# Tuning a minibinder against an MD-2-related protein

The target is an MD-2-related lipid-recognition domain-containing protein from Elopomorpha, the fishes that include eels and tarpons. Its site combines an exposed β-strand with neighboring hydrophobic and charged side chains.

Target sequence: MRALVLLLLGASLSLSVNGNGQRWPIHSLCNTSRMQVYYSSCDPIQDVGLSVSRCPVSMVGEMFVRGALLLRQSVDELYLSLDVSYNGNHVLHYDLPVCERHFPRVSSCGRKRGEMVSQEVRVNEDVAIPKGRIDVVAVFLNQNGYQIACFNVTAIKT

Starting minibinder, 65 residues: MKPKKFVAKITVFFPDGSSVEAALVVFTDDDSLSKEVRKLLKILEKFIEYGPTPEEVKKLLEELQ

Computed backbone of the complex, before any changes:
Amino acid sequence: MRALVLLLLGASLSLSVNGNGQRWPIHSLCNTSRMQVYYSSCDPIQDVGLSVSRCPVSMVGEMFVRGALLLRQSVDELYLSLDVSYNGNHVLHYDLPVCERHFPRVSSCGRKRGEMVSQEVRVNEDVAIPKGRIDVVAVFLNQNGYQIACFNVTAIKT
Amino acid sequence: MKPKKFVAKITVFFPDGSSVEAALVVFTDDDSLSKEVRKLLKILEKFIEYGPTPEEVKKLLEELQ
Repeated sequence: MRALVLLLLGASLSLSVNGNGQRWPIHSLCNTSRMQVYYSSCDPIQDVGLSVSRCPVSMVGEMFVRGALLLRQSVDELYLSLDVSYNGNHVLHYDLPVCERHFPRVSSCGRKRGEMVSQEVRVNEDVAIPKGRIDVVAVFLNQNGYQIACFNVTAIKT
Repeated sequence: MKPKKFVAKITVFFPDGSSVEAALVVFTDDDSLSKEVRKLLKILEKFIEYGPTPEEVKKLLEELQ
């Protein structure tokens, strides 16, 4: 009896602690017969605004990706880490310095705590998105190692 | 012109648990982000097609510079 009660209490505590950590809803970026793309914020403090100008079934022509969020610290420096999985297999990791103090790549570089920032990125490359499931985790850290943003993105092409 | 460059780092993982790292030169302009997306998609395309060798990945990364 006592051992069973302790196991049930332990399982209940593990379930509470091991909640999926997903705090924010899953948003759809596009949904067509051949492609679904959705995202969620993996940042514990805020949801994020993300949109695409069209569904990227083919990369022929321009696509604009837009993001918006509130800065809780300045971005004098900003570092992107990407992890990409294809059909459940981790295939690549990518580290990109987006902002350096004398080397801003985007207009949001150098913005301060309390600012609402929005950023648009143009994508204009002729590269097909492969059939299957692509999962991307994108993490942005500033000069202090503070997490500015975190994105989970899933693309499914049939 | 005095182009400012970042050094980006890419790691490609193979099914046998091995990996290849490369440093990529990134220039500051709006088109550089589009080119980085292209590089990532090309690498992913090769994993679907053939499961490339480390040497093929290194060659692809050089071609994408």

The binder's first strand pairs with the target through backbone hydrogen bonds to target Val91, His93 and Asp95. Its first helix lies alongside, reaching from target Val121 to Pro130.

The structures and binding effects described here, however plausible, are computed and not measured. Each round mutates the best binder so far, called the reference.

## Round 1: Phe6Leu/Lys9Arg

Phe6Leu/Lys9Arg has a positive predicted effect and becomes the reference. On the first strand, leucine keeps phenylalanine's contacts with target Pro97 and Glu100 but gives up target Phe103 and Arg105. Arginine preserves the backbone bond to target Asp95. These contacts do not explain the gain.

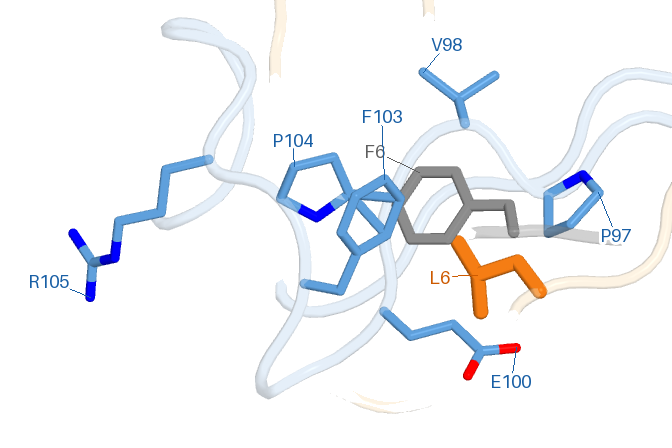
Phe6Leu near target Pro97, Glu100, Phe103 and Arg105, with the old side chain gray, the new one orange and target residues blue. The close-ups each come from a single predicted structure, whose polar contacts are dashed; some don't hold up in repeat predictions, and the text doesn't count them.

## Round 2: Ile10Tyr/Leu44Met

For Ile10Tyr/Leu44Met, the predicted effect is strongly negative, and no reliable complex emerges. In the reference, strand residue Ile10 rests against target Tyr94, while helix residue Leu44 has no consistent partner. A bulky tyrosine may crowd the paired strands, although methionine could also contribute.

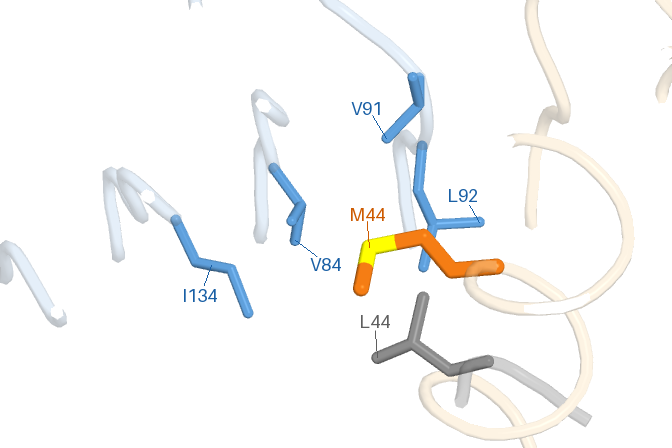
Leu44Met beside target Val84, Val91, Leu92 and Ile134.

## Round 3: Ala8Gly/Ile48Leu

The predicted effect of Ala8Gly/Ile48Leu is negative. On the strand, Ala8 nestles against target Tyr94 and Leu96, which glycine only grazes. On the helix, Leu48 retains target Tyr86 and Pro130 and adds target Val91. Binder Leu6 loses target Glu100. The missing alanine methyl is a plausible cause.

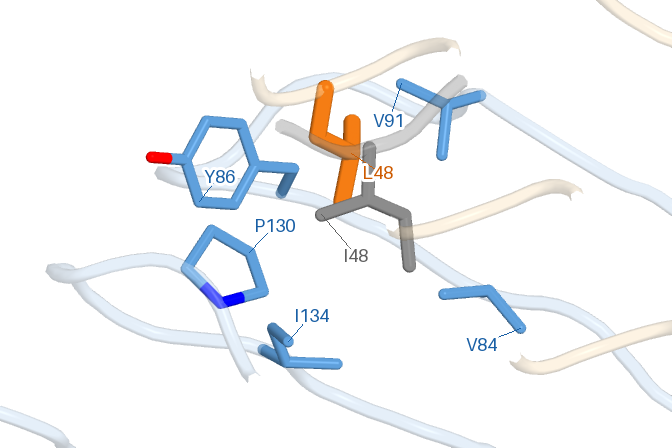
Ile48Leu among target Tyr86, Val91 and Pro130.

## Round 4: Ala8Gly/Arg9Met

Ala8Gly/Arg9Met is strongly negative in the prediction, leaving the binder's placement uncertain. Methionine could in principle keep Arg9's backbone bond to target Asp95, but a flexible glycine next door may loosen that stretch of strand.

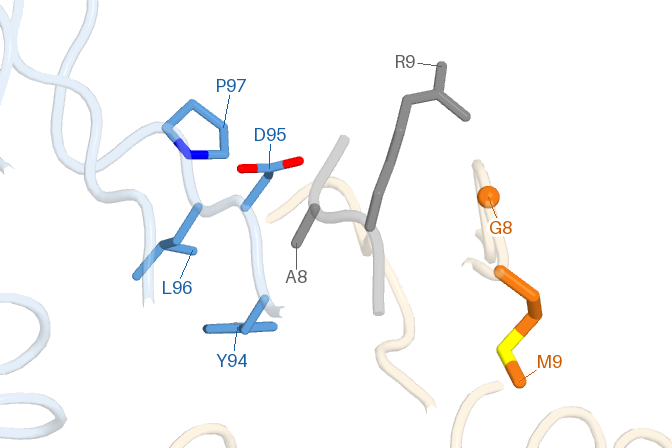
Ala8Gly/Arg9Met overlaid on the reference pose, with target Tyr94, Asp95, Leu96 and Pro97.

## Round 5: Ala8Lys/Asp29Tyr/Leu44Gln

Ala8Lys/Asp29Tyr/Leu44Gln has a large negative predicted effect, with no dependable binding geometry. Neither loop residue Asp29 nor helix residue Leu44 steadily touches the target in the reference. Suspicion therefore falls on the long, charged lysine in alanine's hydrophobic niche, though it is not tested alone.

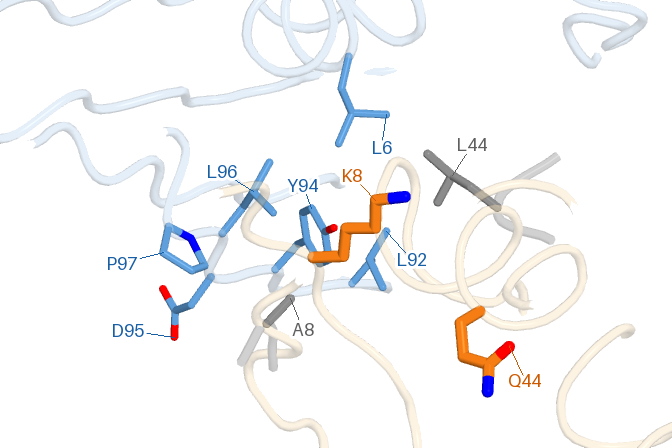
Ala8Lys and Leu44Gln overlaid on the reference pose, near target Leu92, Tyr94 and Leu96.

## Round 6: Val26Trp/Leu33Glu

With Val26Trp/Leu33Glu, the predicted effect is sharply negative and the binder cannot be placed reliably. Val26, on the second strand, leans on target Leu96, which helix residue Leu33 brushes. Tryptophan's bulk or glutamate's charge could each suit this nonpolar spot poorly.

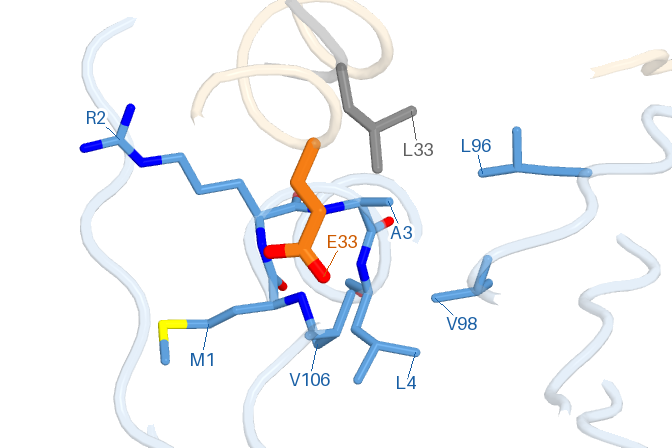
Leu33Glu superimposed on the reference pose, near target Leu96, Val98 and Val106.

## Round 7: Ala8Gly/Val37Ala/Glu45Asp

Ala8Gly/Val37Ala/Glu45Asp gives a strongly negative prediction, without a trustworthy complex. In the reference helix, Glu45 meets target Val127 and Val37 lacks a steady contact. All three side chains shrink, which may cost packing, and aspartate also favors helices less than glutamate does.

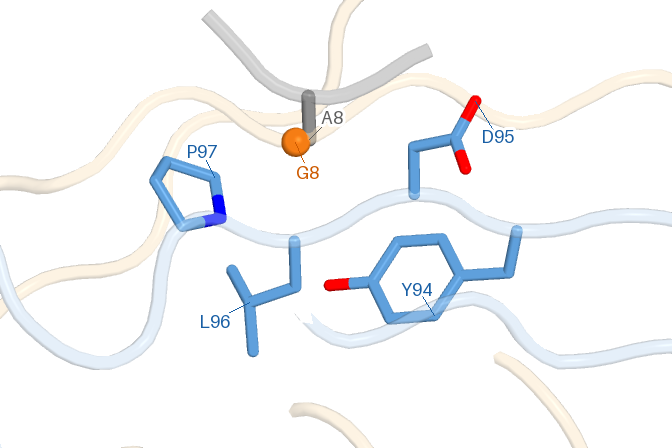
Ala8Gly facing target Tyr94, Asp95, Leu96 and Pro97.

## Round 8: Phe13Ser/Asp30Trp/Arg38Lys

The predicted effect of Phe13Ser/Asp30Trp/Arg38Lys is heavily negative, and the arrangement is unresolved. In the reference, strand residue Phe13 covers target His90 through His93, loop residue Asp30 skims target Arg105, and helix residue Arg38 forms a salt bridge with target Glu125. Lysine keeps that charge, so the lost phenyl ring seems a likelier cause.

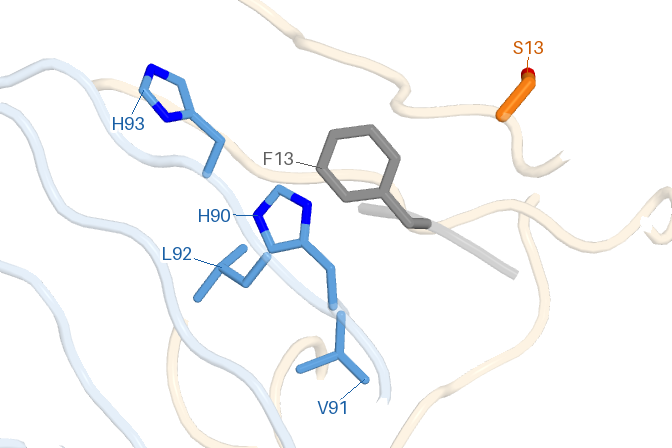
Phe13Ser superimposed on the reference pose, with target His90 through His93.

## Round 9: Ala8Gly/Thr28Ala

Ala8Gly/Thr28Ala has a strongly negative predicted effect and yields no convincing complex. Loop residue Thr28 only grazes target Phe103 and Pro104, so the more evident loss is Ala8's packing, though the loop's shape might also change.

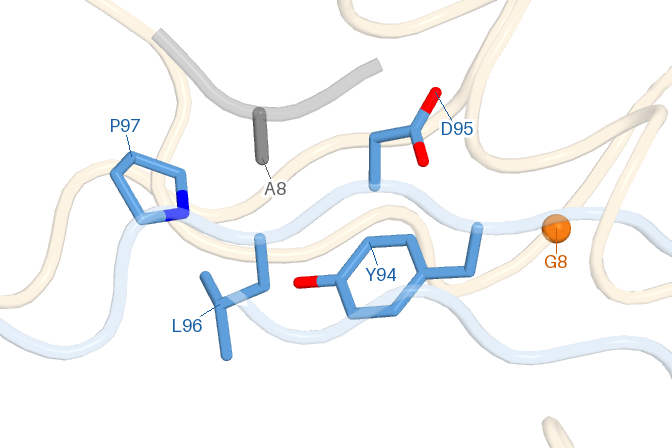
Ala8Gly overlaid on the reference pose, opposite target Tyr94 through Pro97.

## Round 10: Leu44Ala/Ile48Met

For Leu44Ala/Ile48Met, the prediction is negative. Binder position 44 has no consistent contact before or after, while Met48 keeps target Tyr86 and Pro130 and adds target Ile134. The contacts leave the decline unexplained.

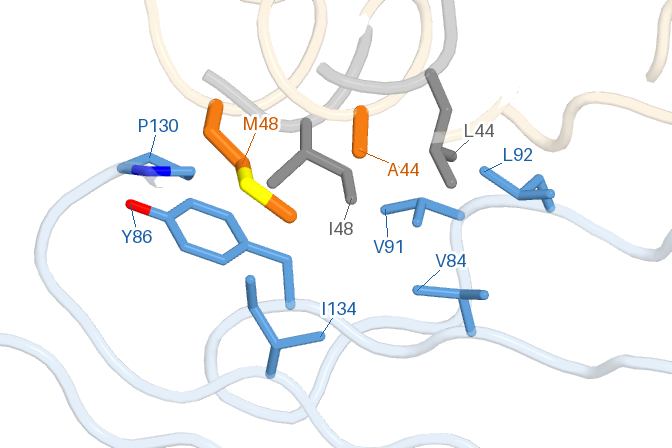
Leu44Ala/Ile48Met near target Tyr86, Leu92, Pro130 and Ile134.

## Round 11: Val12Trp/Phe27Val/Leu40Phe

Val12Trp/Phe27Val/Leu40Phe has a negative predicted effect. On the strand, Trp12 firms up a marginal contact with target Leu92. On the helix, Phe40 keeps target Tyr94 and adds target Leu82 and Leu92. Binder loop position 27 has no steady partner either way. Extra contact does not guarantee improvement, perhaps because these size changes strain the binder's own core.

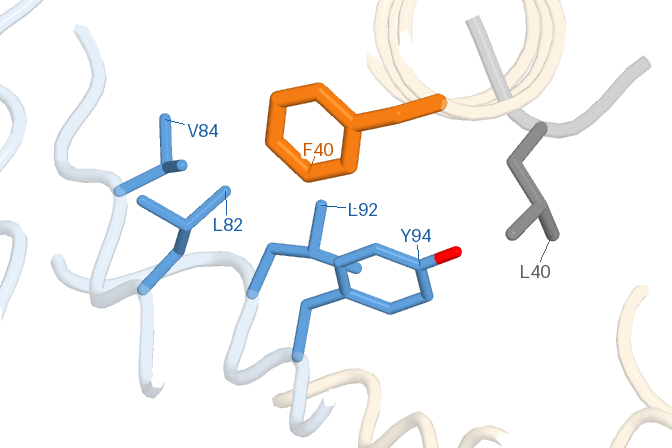
Leu40Phe among target Leu82, Val84, Leu92 and Tyr94.

## Round 12: Ile10Val/Pro52Tyr

The predicted effect of Ile10Val/Pro52Tyr is positive, and both mutations join the reference. Val10 keeps target Tyr94 and adds target Leu92, while binder Phe47 gains target Val91. The smaller, strand-friendly valine may let the surfaces settle together. Binder loop position 52 makes no steady contact before or after, but could help indirectly.

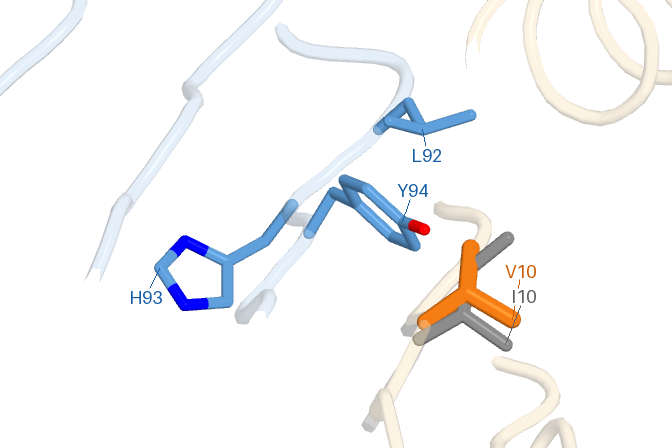
Ile10Val opposite target Leu92, His93 and Tyr94.

## Round 13: Ala8Gly/Ser34Asp/Lys35Asp

Ala8Gly/Ser34Asp/Lys35Asp is about neutral in the prediction, so the reference stands. Early in the helix, Ser34 hydrogen-bonds to target Glu125. Aspartate instead forms a salt bridge with target Arg122 and bonds to the backbone of target Asn124, but sits near that glutamate's like charge. Binder position 35 stays peripheral. The new polar contacts may offset glycine's weaker packing.

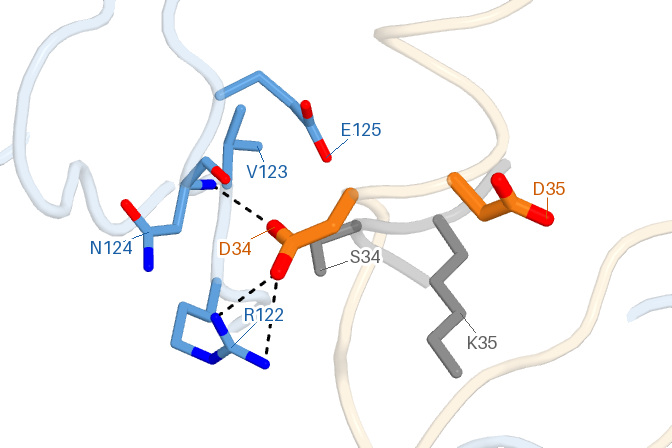
Ser34Asp and Lys35Asp beside target Arg122 through Glu125.

## Round 14: Ala8Gly/Glu49Val

With Ala8Gly/Glu49Val, the predicted effect is strongly negative, and no credible placement results. The mutations remove the methyl facing target Tyr94 and Leu96 and replace the helix glutamate lying against target Pro130. This round cannot separate their effects.

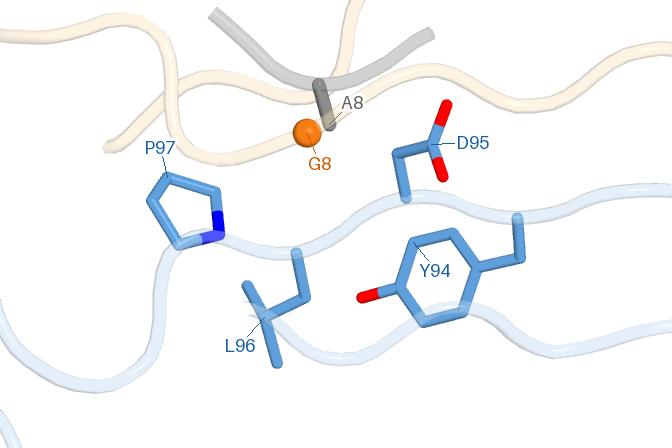
Ala8Gly alongside target Tyr94 through Pro97.

## Round 15: Ala8Gly/Thr28Ala/Ile48Leu

Ala8Gly/Thr28Ala/Ile48Leu comes out negative in the prediction. Ala28 retains target Phe103 and Leu48 again adds target Val91, but Gly8 hardly reaches the opposing strand. Binder Val26 loses target Leu96, and binder Leu40 and Ile43 lose target Leu92, suggesting a looser interface center.

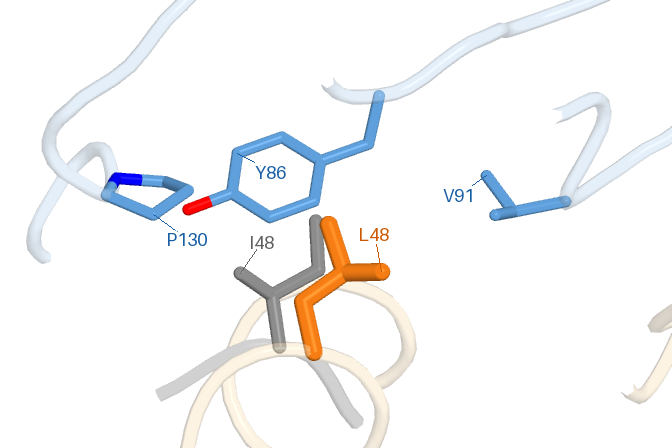
Ile48Leu with target Tyr86, Val91 and Pro130.

## Round 16: Phe13Gly/Leu44Ile

Phe13Gly/Leu44Ile has a large negative predicted effect. Gly13 keeps the backbone bond to target Val91 but loses all the ring's packing on target His90 through His93. Leu44 touches target Val84 and Leu92 in this reference, and isoleucine does likewise, which points to the missing ring as the probable cause.

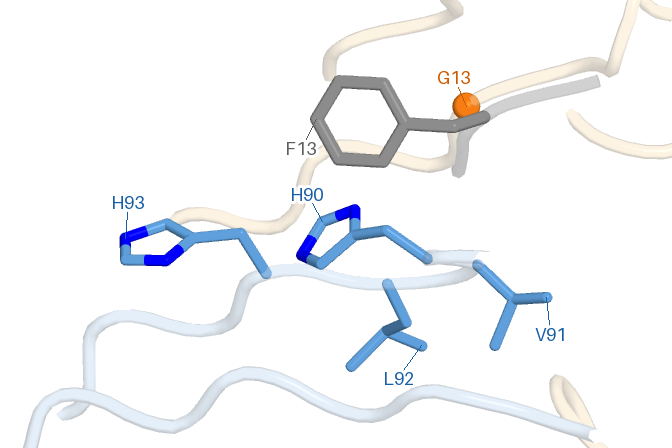
Phe13Gly against target His90 through His93.

## Round 17: Pro3Glu/Arg38Ser/Glu49Val

The predicted effect of Pro3Glu/Arg38Ser/Glu49Val is strongly positive, and all three are kept. Val49 retains target Pro130 and adds target Ala128, whose backbone now hydrogen-bonds with binder Glu45. Ser38 still touches target Glu125 without the salt bridge, and binder loop position 3 still lacks a steady contact.

Valine plausibly suits this nonpolar target loop. It also appears in round 14, however, so its companions matter, and no single mutation can take the credit.

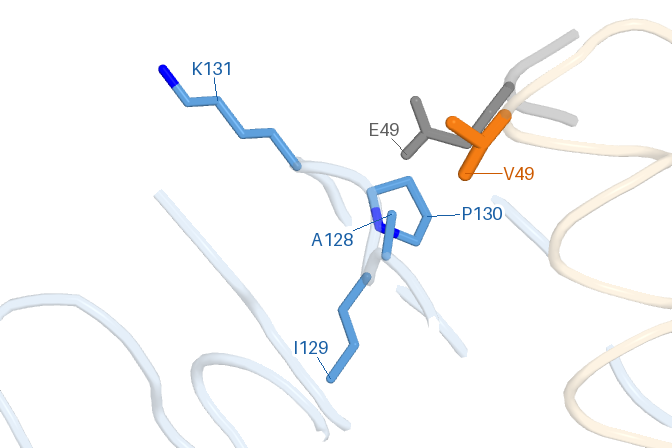
Glu49Val beside target Ala128, Ile129, Pro130 and Lys131.

## The resulting design

The best design is the round 17 variant, carrying Pro3Glu/Phe6Leu/Lys9Arg/Ile10Val/Arg38Ser/Glu49Val/Pro52Tyr. It is predicted to be far better than the start, and its interface is modelled with confidence.

Final sequence: MKEKKLVARVTVFFPDGSSVEAALVVFTDDDSLSKEVSKLLKILEKFIVYGYTPEEVKKLLEELQ

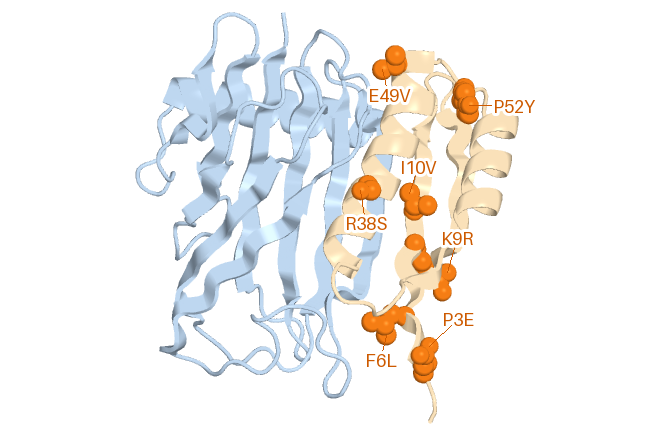
The final complex, with the target pale blue, the binder pale orange and side chains that differ from the start as orange spheres.

## What this target wants

The predictions favor a binder strand whose positions 9, 11 and 13 pair with the backbone of target Asp95, His93 and Val91. Along it, they favor leucine at 6, alanine at 8 against target Tyr94 and Leu96, a compact branched residue at 10, and an aromatic ring at 13.

Hydrophobic side chains at binder positions 26, 33, 37, 40, 41, 44, 47 and 48 cover the adjoining surface, with valine at 49 meeting target Ala128 and Pro130. Polar groups complete the modelled interface: binder Lys4 pairs with target Glu100, binder Asp31 with target Arg122, and binder Glu45 with the backbone of target Ala128. The salt bridge to target Glu125 appears dispensable.

Because mutations always come in groups here, the cautions are inferences. The predictions argue against glycine or lysine at binder position 8, removing the ring at 13, adding charge at 33, and placing large aromatics at 10, 12, 26 or 40.